# Fitting a nanobody to an eL8/eL30-family protein

How does a binder grip a surface where oily side chains lie among charges and exposed backbone groups? Burying the oily parts is favorable, but polar groups stripped of water need new partners. That is the problem at this site on a ribosomal protein eL8/eL30/eS12/Gadd45 domain-containing protein.

Target sequence: MQNKQKTLNLLGLAQKAGKLATGFDAVKISLSKNQAKLIFIGNDVSQNTKDKLNFLIRKKDVKLVDTFSSAEITQALGKERKLVSVTDSGFSKAMIKNLNEGV

Starting nanobody: EVQLVESGGGLVQPGGSLTLSCAASGFTFSRFNMAWYRQAPGKKRELVAGVRTDGSTRYMDSVKGRFTISRDNAKNSVYLQMNSLRAEDTAVYYCAAYQTVYFRPSFAYWGQGTLVTVSS

Here is the predicted structure of the unmutated complex.
């Protein structure tokens, strides 16, 4: 629980630093440029959305975070967001570390 | 096209052993966490064992010491060695593949399943 909140706080900071790509099209572009390091997807999105993302990244060196609802992501970012990619390795490593500690 | 093909299921006596195999294609196998799930009739699908890209493993409590998950990245395959089988291990066993941080069923690729029946 505490590690989830730290991760959401980092997501907000990454947005303020200009290190997020938001929405499916921007995430797809960030993947094609090898800039996407970590992807957040709301755990309440449609199965079709999940399938499309899963297929898009199947050969990419990227991890998914699906432990947050769209509402939690939206609250952390201050805008309605269901899908974002983190495009900075520093933020991504810190987020993964927080999530691994809560495993 | 992503494919996971399970094999090795069958009928076995209590106390017996089986080895399940899952052959994978259509994704970069070494970058995926792999798992076995099972589903008994009328029950929810449950995680049995998982193996991460770094080789670390996780087991449900009831199978610890009896089941062993392993992976062979050169053969794009994951295995489940099941020893000391019990009637409650009867289920359809599914291979699953993920890029998520945790083992979660909603984002896995799934195989078709292989039936394991433990009965005298």
């Amino acid at each position: 629980m505490q590690n989830k909140q730290k991760t959401l706080n980092l997501l907000g900071l990454a947005q303020k630093a200009g290190k997020l790509a938001t929405g499916f099209d921007a995430v797809k572009i960030s993947l094609s440029k090898n800039q996407a390091k970590l992807i957040f997807i709301g755990n309440d999105v449609s199965q079709n959305t999940k399938d499309k993302l899963n297929f898009l990244i199947r050969k990419k060196d990227v991890k998914l975070v699906d432990t947050f609802s769209s509402a939690e992501i939206t609250q952390a970012l201050g805008k309605e967001r269901k899908l974002v990619s983190v495009t900075d390795s520093g933020f991504s490593k810190a987020m993964i570390k927080n999530l691994n500690e809560g495993v | 096209e992503v494919q996971l093909v399970e094999s090795g299921g069958g009928l076995v006596q209590p106390g017996g052993s089986l080895t399940l195999s899952c052959a994978a294609s259509g994704f970069t196998f070494s970058r995926f966490n792999m798992a076995w799930y099972r589903q008994a009739p009328g029950k929810k699908r449950e995680l049995v064992a998982g193996v991460r890209t770094d080789g670390s493993t996780r087991y449900m409590d009831s199978v610890k010491g009896r089941f062993t998950i392993s992976r062979d990245n050169a053969k794009n395959s994951v295995y489940l060695q099941m020893n000391s089988l019990r009637a409650e291990d009867t289920a359809v066993y599914y291979c699953a593949a993920y890029q998520t941080v945790y083992f979660r069923p909603s984002f896995a690729y799934w195989g078709q399943g292989t039936l394991v029946t433990v009965s005298s």

Numbering runs sequentially along each chain, not by an antibody scheme. The structures are computed, and so are the effects on binding, with none tested by experiment. Each candidate makes replacements in the working design, the best nanobody so far, and is compared with it.

1. Q: How do Y102->F and F107->A, in the binder's CDR3 loop, affect affinity? Y102 touches target T67 and V103 and hydrogen-bonds to the L99 backbone. F107 rests against target I41, K50, L64 and D66. A: Predicted affinity falls sharply, and no reliable binding pose emerges. Losing a hydroxyl and a ring together may cost too much, but their effects cannot be separated.

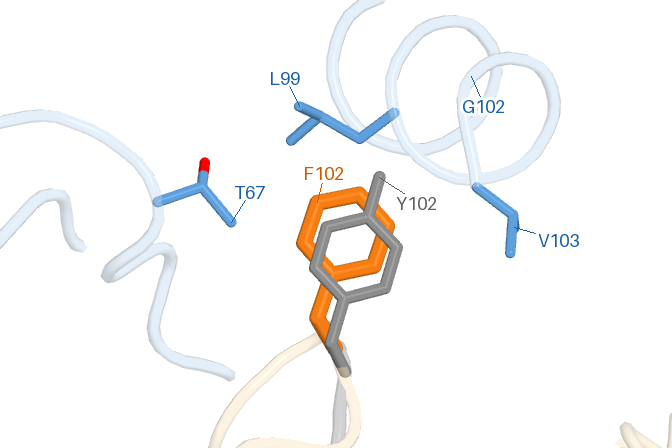
Y102->F, with the old side chain gray, the new one orange, and target T67, L99 and V103 blue. These views use one predicted model apiece and draw its polar contacts as dashes; the description keeps to bonds found in a majority of the models.

2. Q: Is a candidate with T100->F and F107->D predicted to bind better? Both original residues touch target L64 and D66. A: No, it is predicted to be far worse, with no dependable placement. Crowding at binder position 100 or repulsion from target D66 could contribute.

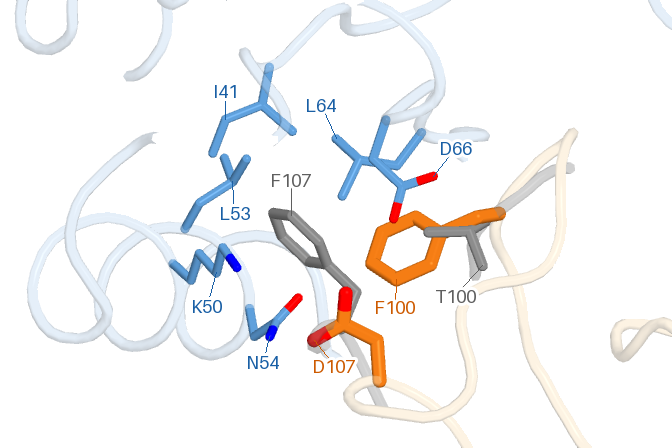
T100->F and F107->D near target I41, K50, L64 and D66.

3. Q: Do T100->L and S106->D improve binding? T100 lies against target L64 and D66, while S106 grazes target Q47, K50 and D66. A: No, a large regression is predicted, and the pose is uncertain. A new negative charge near target D66 is a plausible cause.

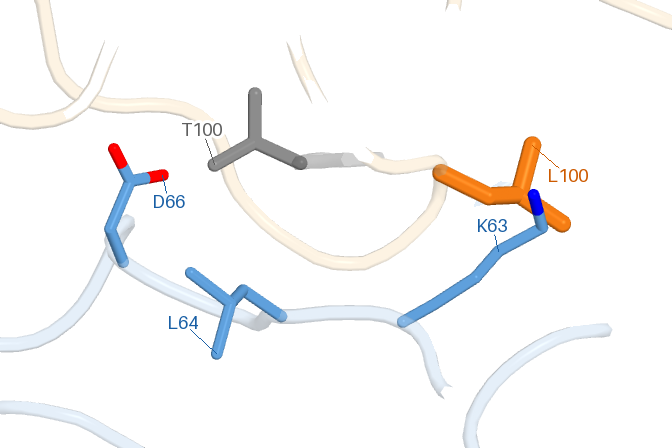
T100->L, laid onto the earlier design's pose, beside target K63, L64 and D66.

4. Q: What does Y102->Q do to affinity? The tyrosine contacts target T67, V103 and the L99 backbone. A: Predicted affinity rises, making this the working design. Q102 hydrogen-bonds to target T67, and binder V101 gains contact with target I96 and L99. A slimmer polar side chain may let its neighbor settle against that helix.

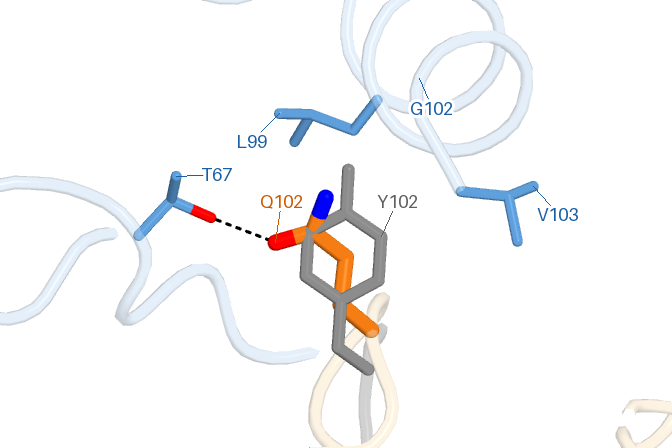
Y102->Q beside target T67, L99 and V103.

5. Q: Do T100->L and F107->Y make a better binder? T100 now touches target L64, and F107 covers target I41, K50, N54, L64 and D66. A: Yes, the candidate is predicted better, and both replacements carry forward. Y107 keeps the same partners, while L100 reaches target L64 and D66. Binder V101 gains target V65, though binder R104 loses its packing against target D66. Leucine's larger nonpolar surface may help, but its contribution is not isolated.

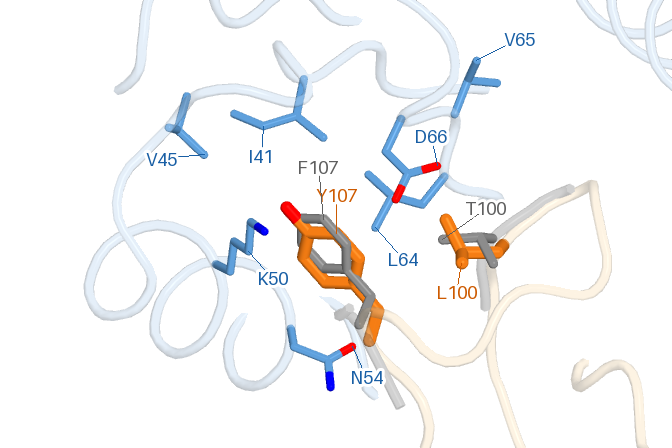
T100->L and F107->Y among target I41, K50, N54, L64 and D66.

6. Q: Are R31->Y in CDR1 and R58->L in CDR2 an improvement? R31 touches target D61 and bonds through its backbone to target K63. The binder's R58 only brushes target V103. A: Yes, an improvement is predicted, and both are kept. Y31 lies along target K59, K60 and D61, while L58 makes no lasting contact. Binder F27 and T28 regain contact with the target's R58. The ring may suit the lysines' hydrocarbon stems, or shedding positive charge may help near this basic surface.

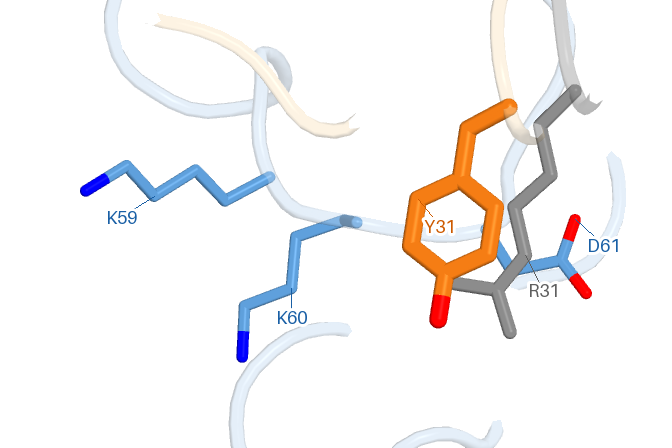
R31->Y beside target K59, K60 and D61.

7. Q: How does affinity respond to F32->W and S106->R? F32 leans on target R58, and S106 now hydrogen-bonds to target D66. A: Computed affinity drops steeply, leaving no trustworthy pose. Arginine could in principle pair with that aspartate, but either larger side chain may not fit.

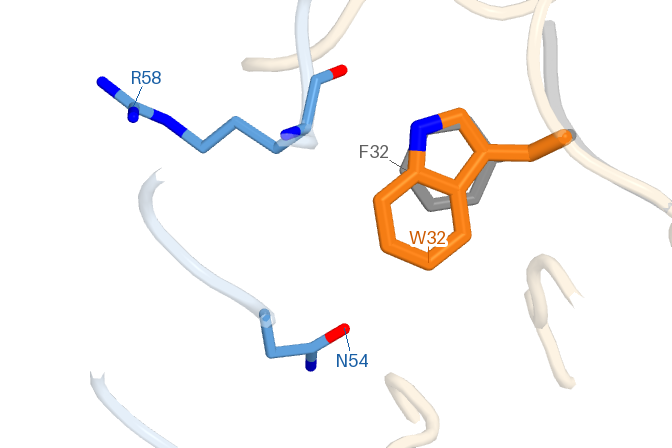
F32->W, laid onto the earlier design's pose, near target N54 and R58.

8. Q: Is binding predicted to be better with F32->D and Q99->M? F32 touches target R58, while Q99 hydrogen-bonds to the target backbone at I57, K60, V62 and L64. A: No, it is predicted to be far worse. D32 forms a salt bridge with target R58, and M99 touches target I57 and R58, but of those hydrogen bonds only the main-chain one to L64 survives. Binder T28 and Y107 also lose backbone bonds. The new charge pair probably cannot repay the lost network.

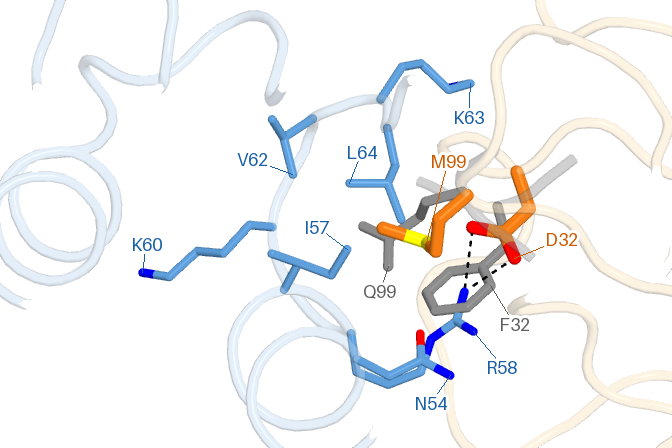
F32->D and Q99->M with target I57, R58, K60, V62 and L64.

9. Q: Do G26->Y and V101->Y improve binding? G26 skims target R58 and K59. V101 touches target K63 and I96 and pairs backbones with L64. A: No, a regression is predicted. Y26 finds no steady partner, while Y101 keeps the backbone bond and touches target I96 and L99. Binder F27, T28 and Q102 lose contacts, suggesting that the added bulk displaces neighbors.

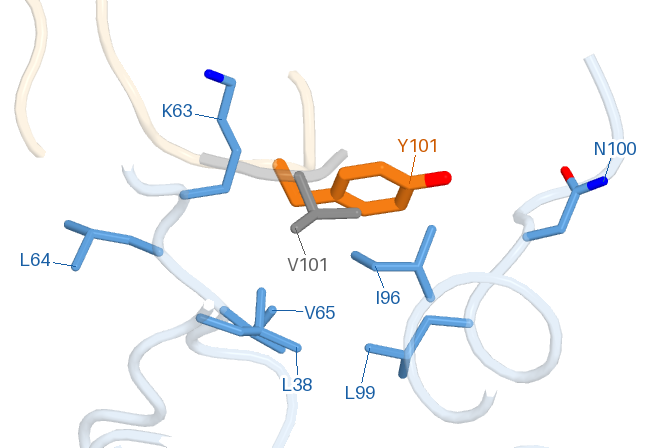
V101->Y among target K63, L64, I96 and L99.

10. Q: What is the effect of L100->F, where leucine rests on target L64 and D66? A: Predicted affinity decreases. F100 keeps both partners, but binder Y107 loses them, along with its backbone bond to target N54. The two rings probably compete for space.

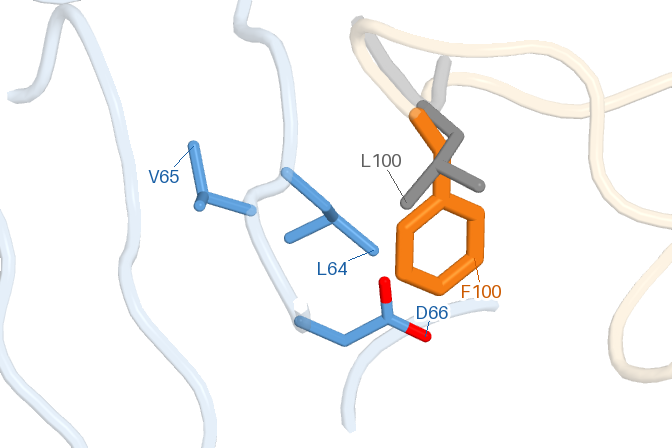
L100->F beside target L64, V65 and D66.

11. Q: Do Y98->S and Y107->F give a better binder? Y98 has no stable target contact, while Y107 covers target I41, K50, N54, L64 and D66. A: Yes, this candidate is predicted better and becomes the working design. F107 keeps those partners and S98 gains none, so the contacts do not explain the gain.

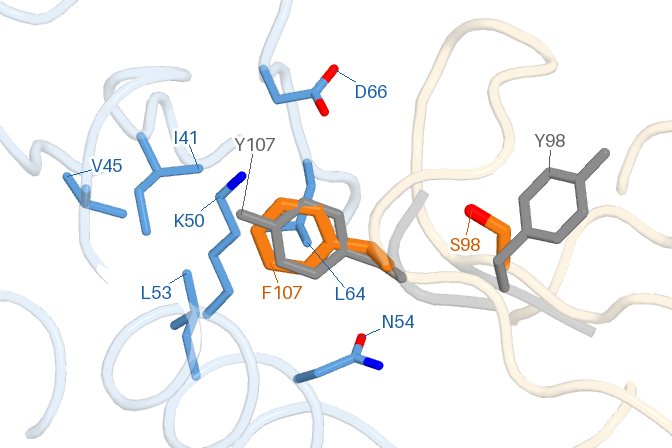
Y98->S and Y107->F with target I41, K50, N54, L64 and D66.

12. Q: Is T53->W an improvement? This CDR2 threonine only just reaches target K63. A: No, a large regression is predicted. W53 contacts target K63, T67 and L99, but the nanobody sits differently, perhaps because the original pose cannot accommodate tryptophan.

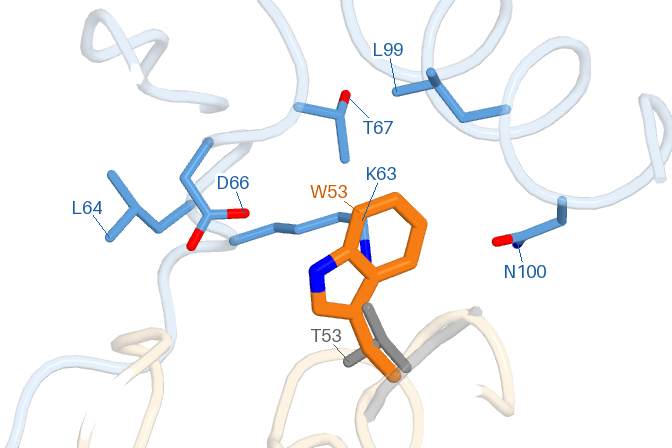
T53->W, with the old binder laid onto the new pose, near target K63, T67 and L99.

13. Q: How does Q102->G affect affinity? The glutamine hydrogen-bonds to target T67 and the L99 backbone. A: No discernible change is predicted, and the working design stays. Glycine merely brushes target N100 and V103, while target K63 trades a hydrogen bond with binder Y31 for one with binder T53. The glutamine's bonds may be worth little more than bonds to water.

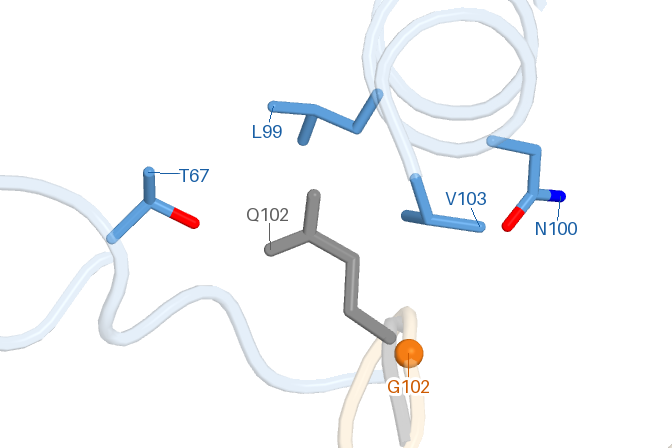
Q102->G near target T67, L99, N100 and V103.

14. Q: Is a candidate with V101->I and F107->L the better binder? V101 touches target K63, I96 and L99, and F107 covers the patch around target I41 and L64. A: No, it is predicted comparable and is not kept. I101 adds target V65, while L107 loses target I41. These similarly nonpolar replacements may each be tolerated, or their effects may cancel.

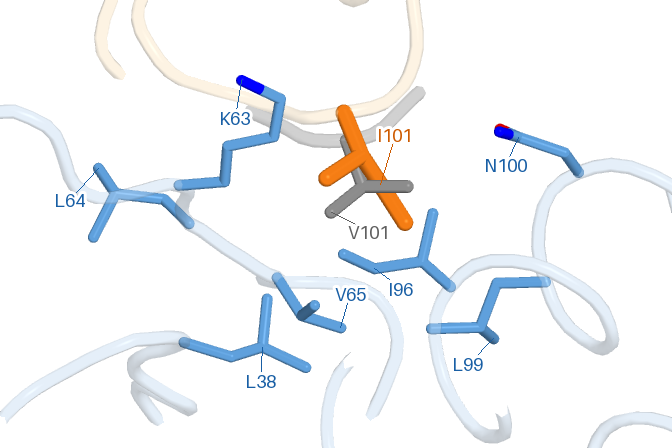
V101->I among target K63, V65, I96 and L99.

15. Q: Do Q102->W and F107->T improve binding? Q102 bonds to target T67 and L99, and F107 spans target I41, K50, N54, L64 and D66. A: No, a regression is predicted. W102 lies against target T67, L99 and V103, but T107 has no steady contact. Binder Q99 loses its bond to target V62, and binder V101 leaves target I96, suggesting that the pair unsettles CDR3.

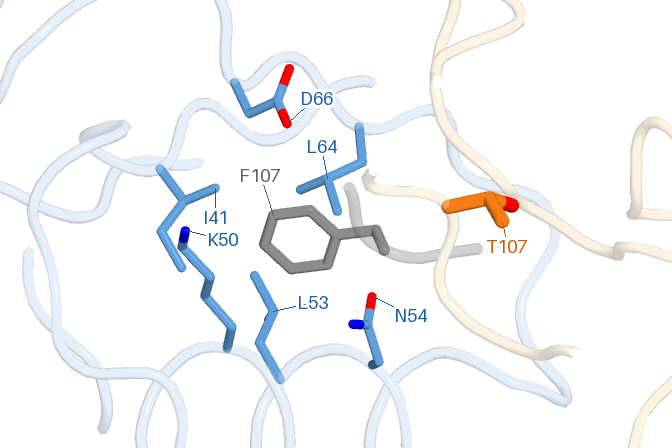
F107->T near target I41, K50, N54, L64 and D66.

16. Q: What happens to affinity with G26->Q and F107->A? G26's backbone bonds to target R58, and F107 covers the patch around target I41 and L64. A: Predicted affinity is about the same, so the working design stays. Q26 grazes target R58 and K59, A107 has no lasting contact, and binder A108 replaces binder Y109 against target N54. The contacts do not explain this tolerance, but the ring appears dispensable in this setting.

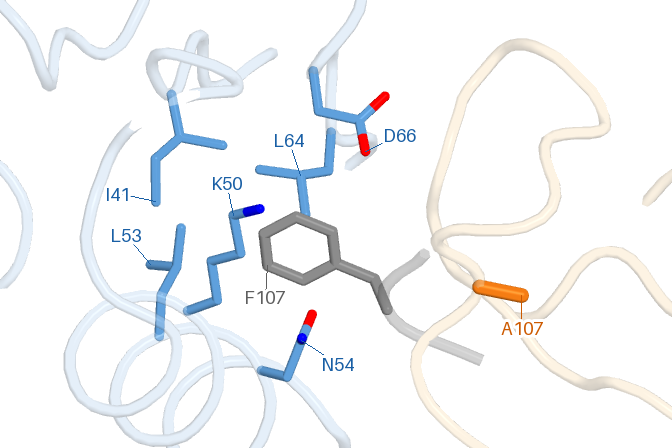
F107->A near target I41, K50, N54, L64 and D66.

The best design overall is candidate 11, which has a confidently modeled interface and is predicted to bind far better than the start. It carries R31->Y, R58->L, Y98->S, T100->L and Y102->Q.

Final sequence: EVQLVESGGGLVQPGGSLTLSCAASGFTFSYFNMAWYRQAPGKKRELVAGVRTDGSTLYMDSVKGRFTISRDNAKNSVYLQMNSLRAEDTAVYYCAASQLVQFRPSFAYWGQGTLVTVSS

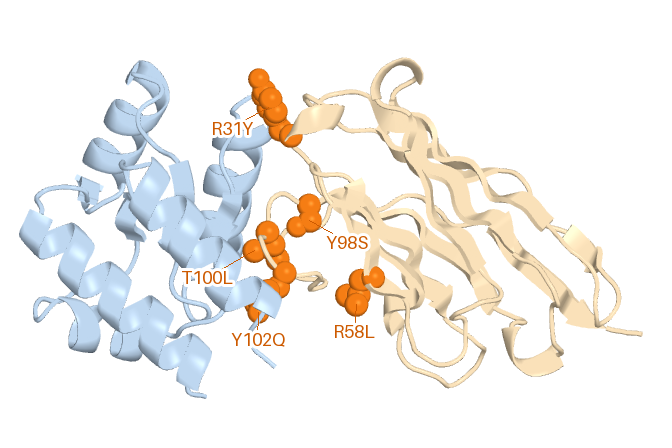
The final complex, with the target pale blue, the binder pale orange, and side chains that differ from the start as orange spheres.

For this target, the predictions favor a binder that satisfies exposed backbone and surrounds it with moderately sized nonpolar groups. Binder Q99 and V101 pair backbones with target L64, while the glutamine side chain bonds to the target backbone at I57, K60 and V62. Binder position 100 prefers leucine to phenylalanine, and 101 accommodates valine or isoleucine. At 102, glutamine is favored over tyrosine, and glycine does about as well as glutamine.

Around that core, the favored design sets binder Y31 along target K59 to D61, binder F27 and F32 against target R58, and binder R104 and S106 beside target D66. Binder F107 covers a broad patch, although tyrosine, leucine and even alanine are tolerated there in some combinations.

The predictions argue most directly against tryptophan at binder position 53 and phenylalanine at 100. With less certainty, because these replacements come paired, they also discourage charge at 106 or 107, a large ring at 101, and giving up F32 or Q99.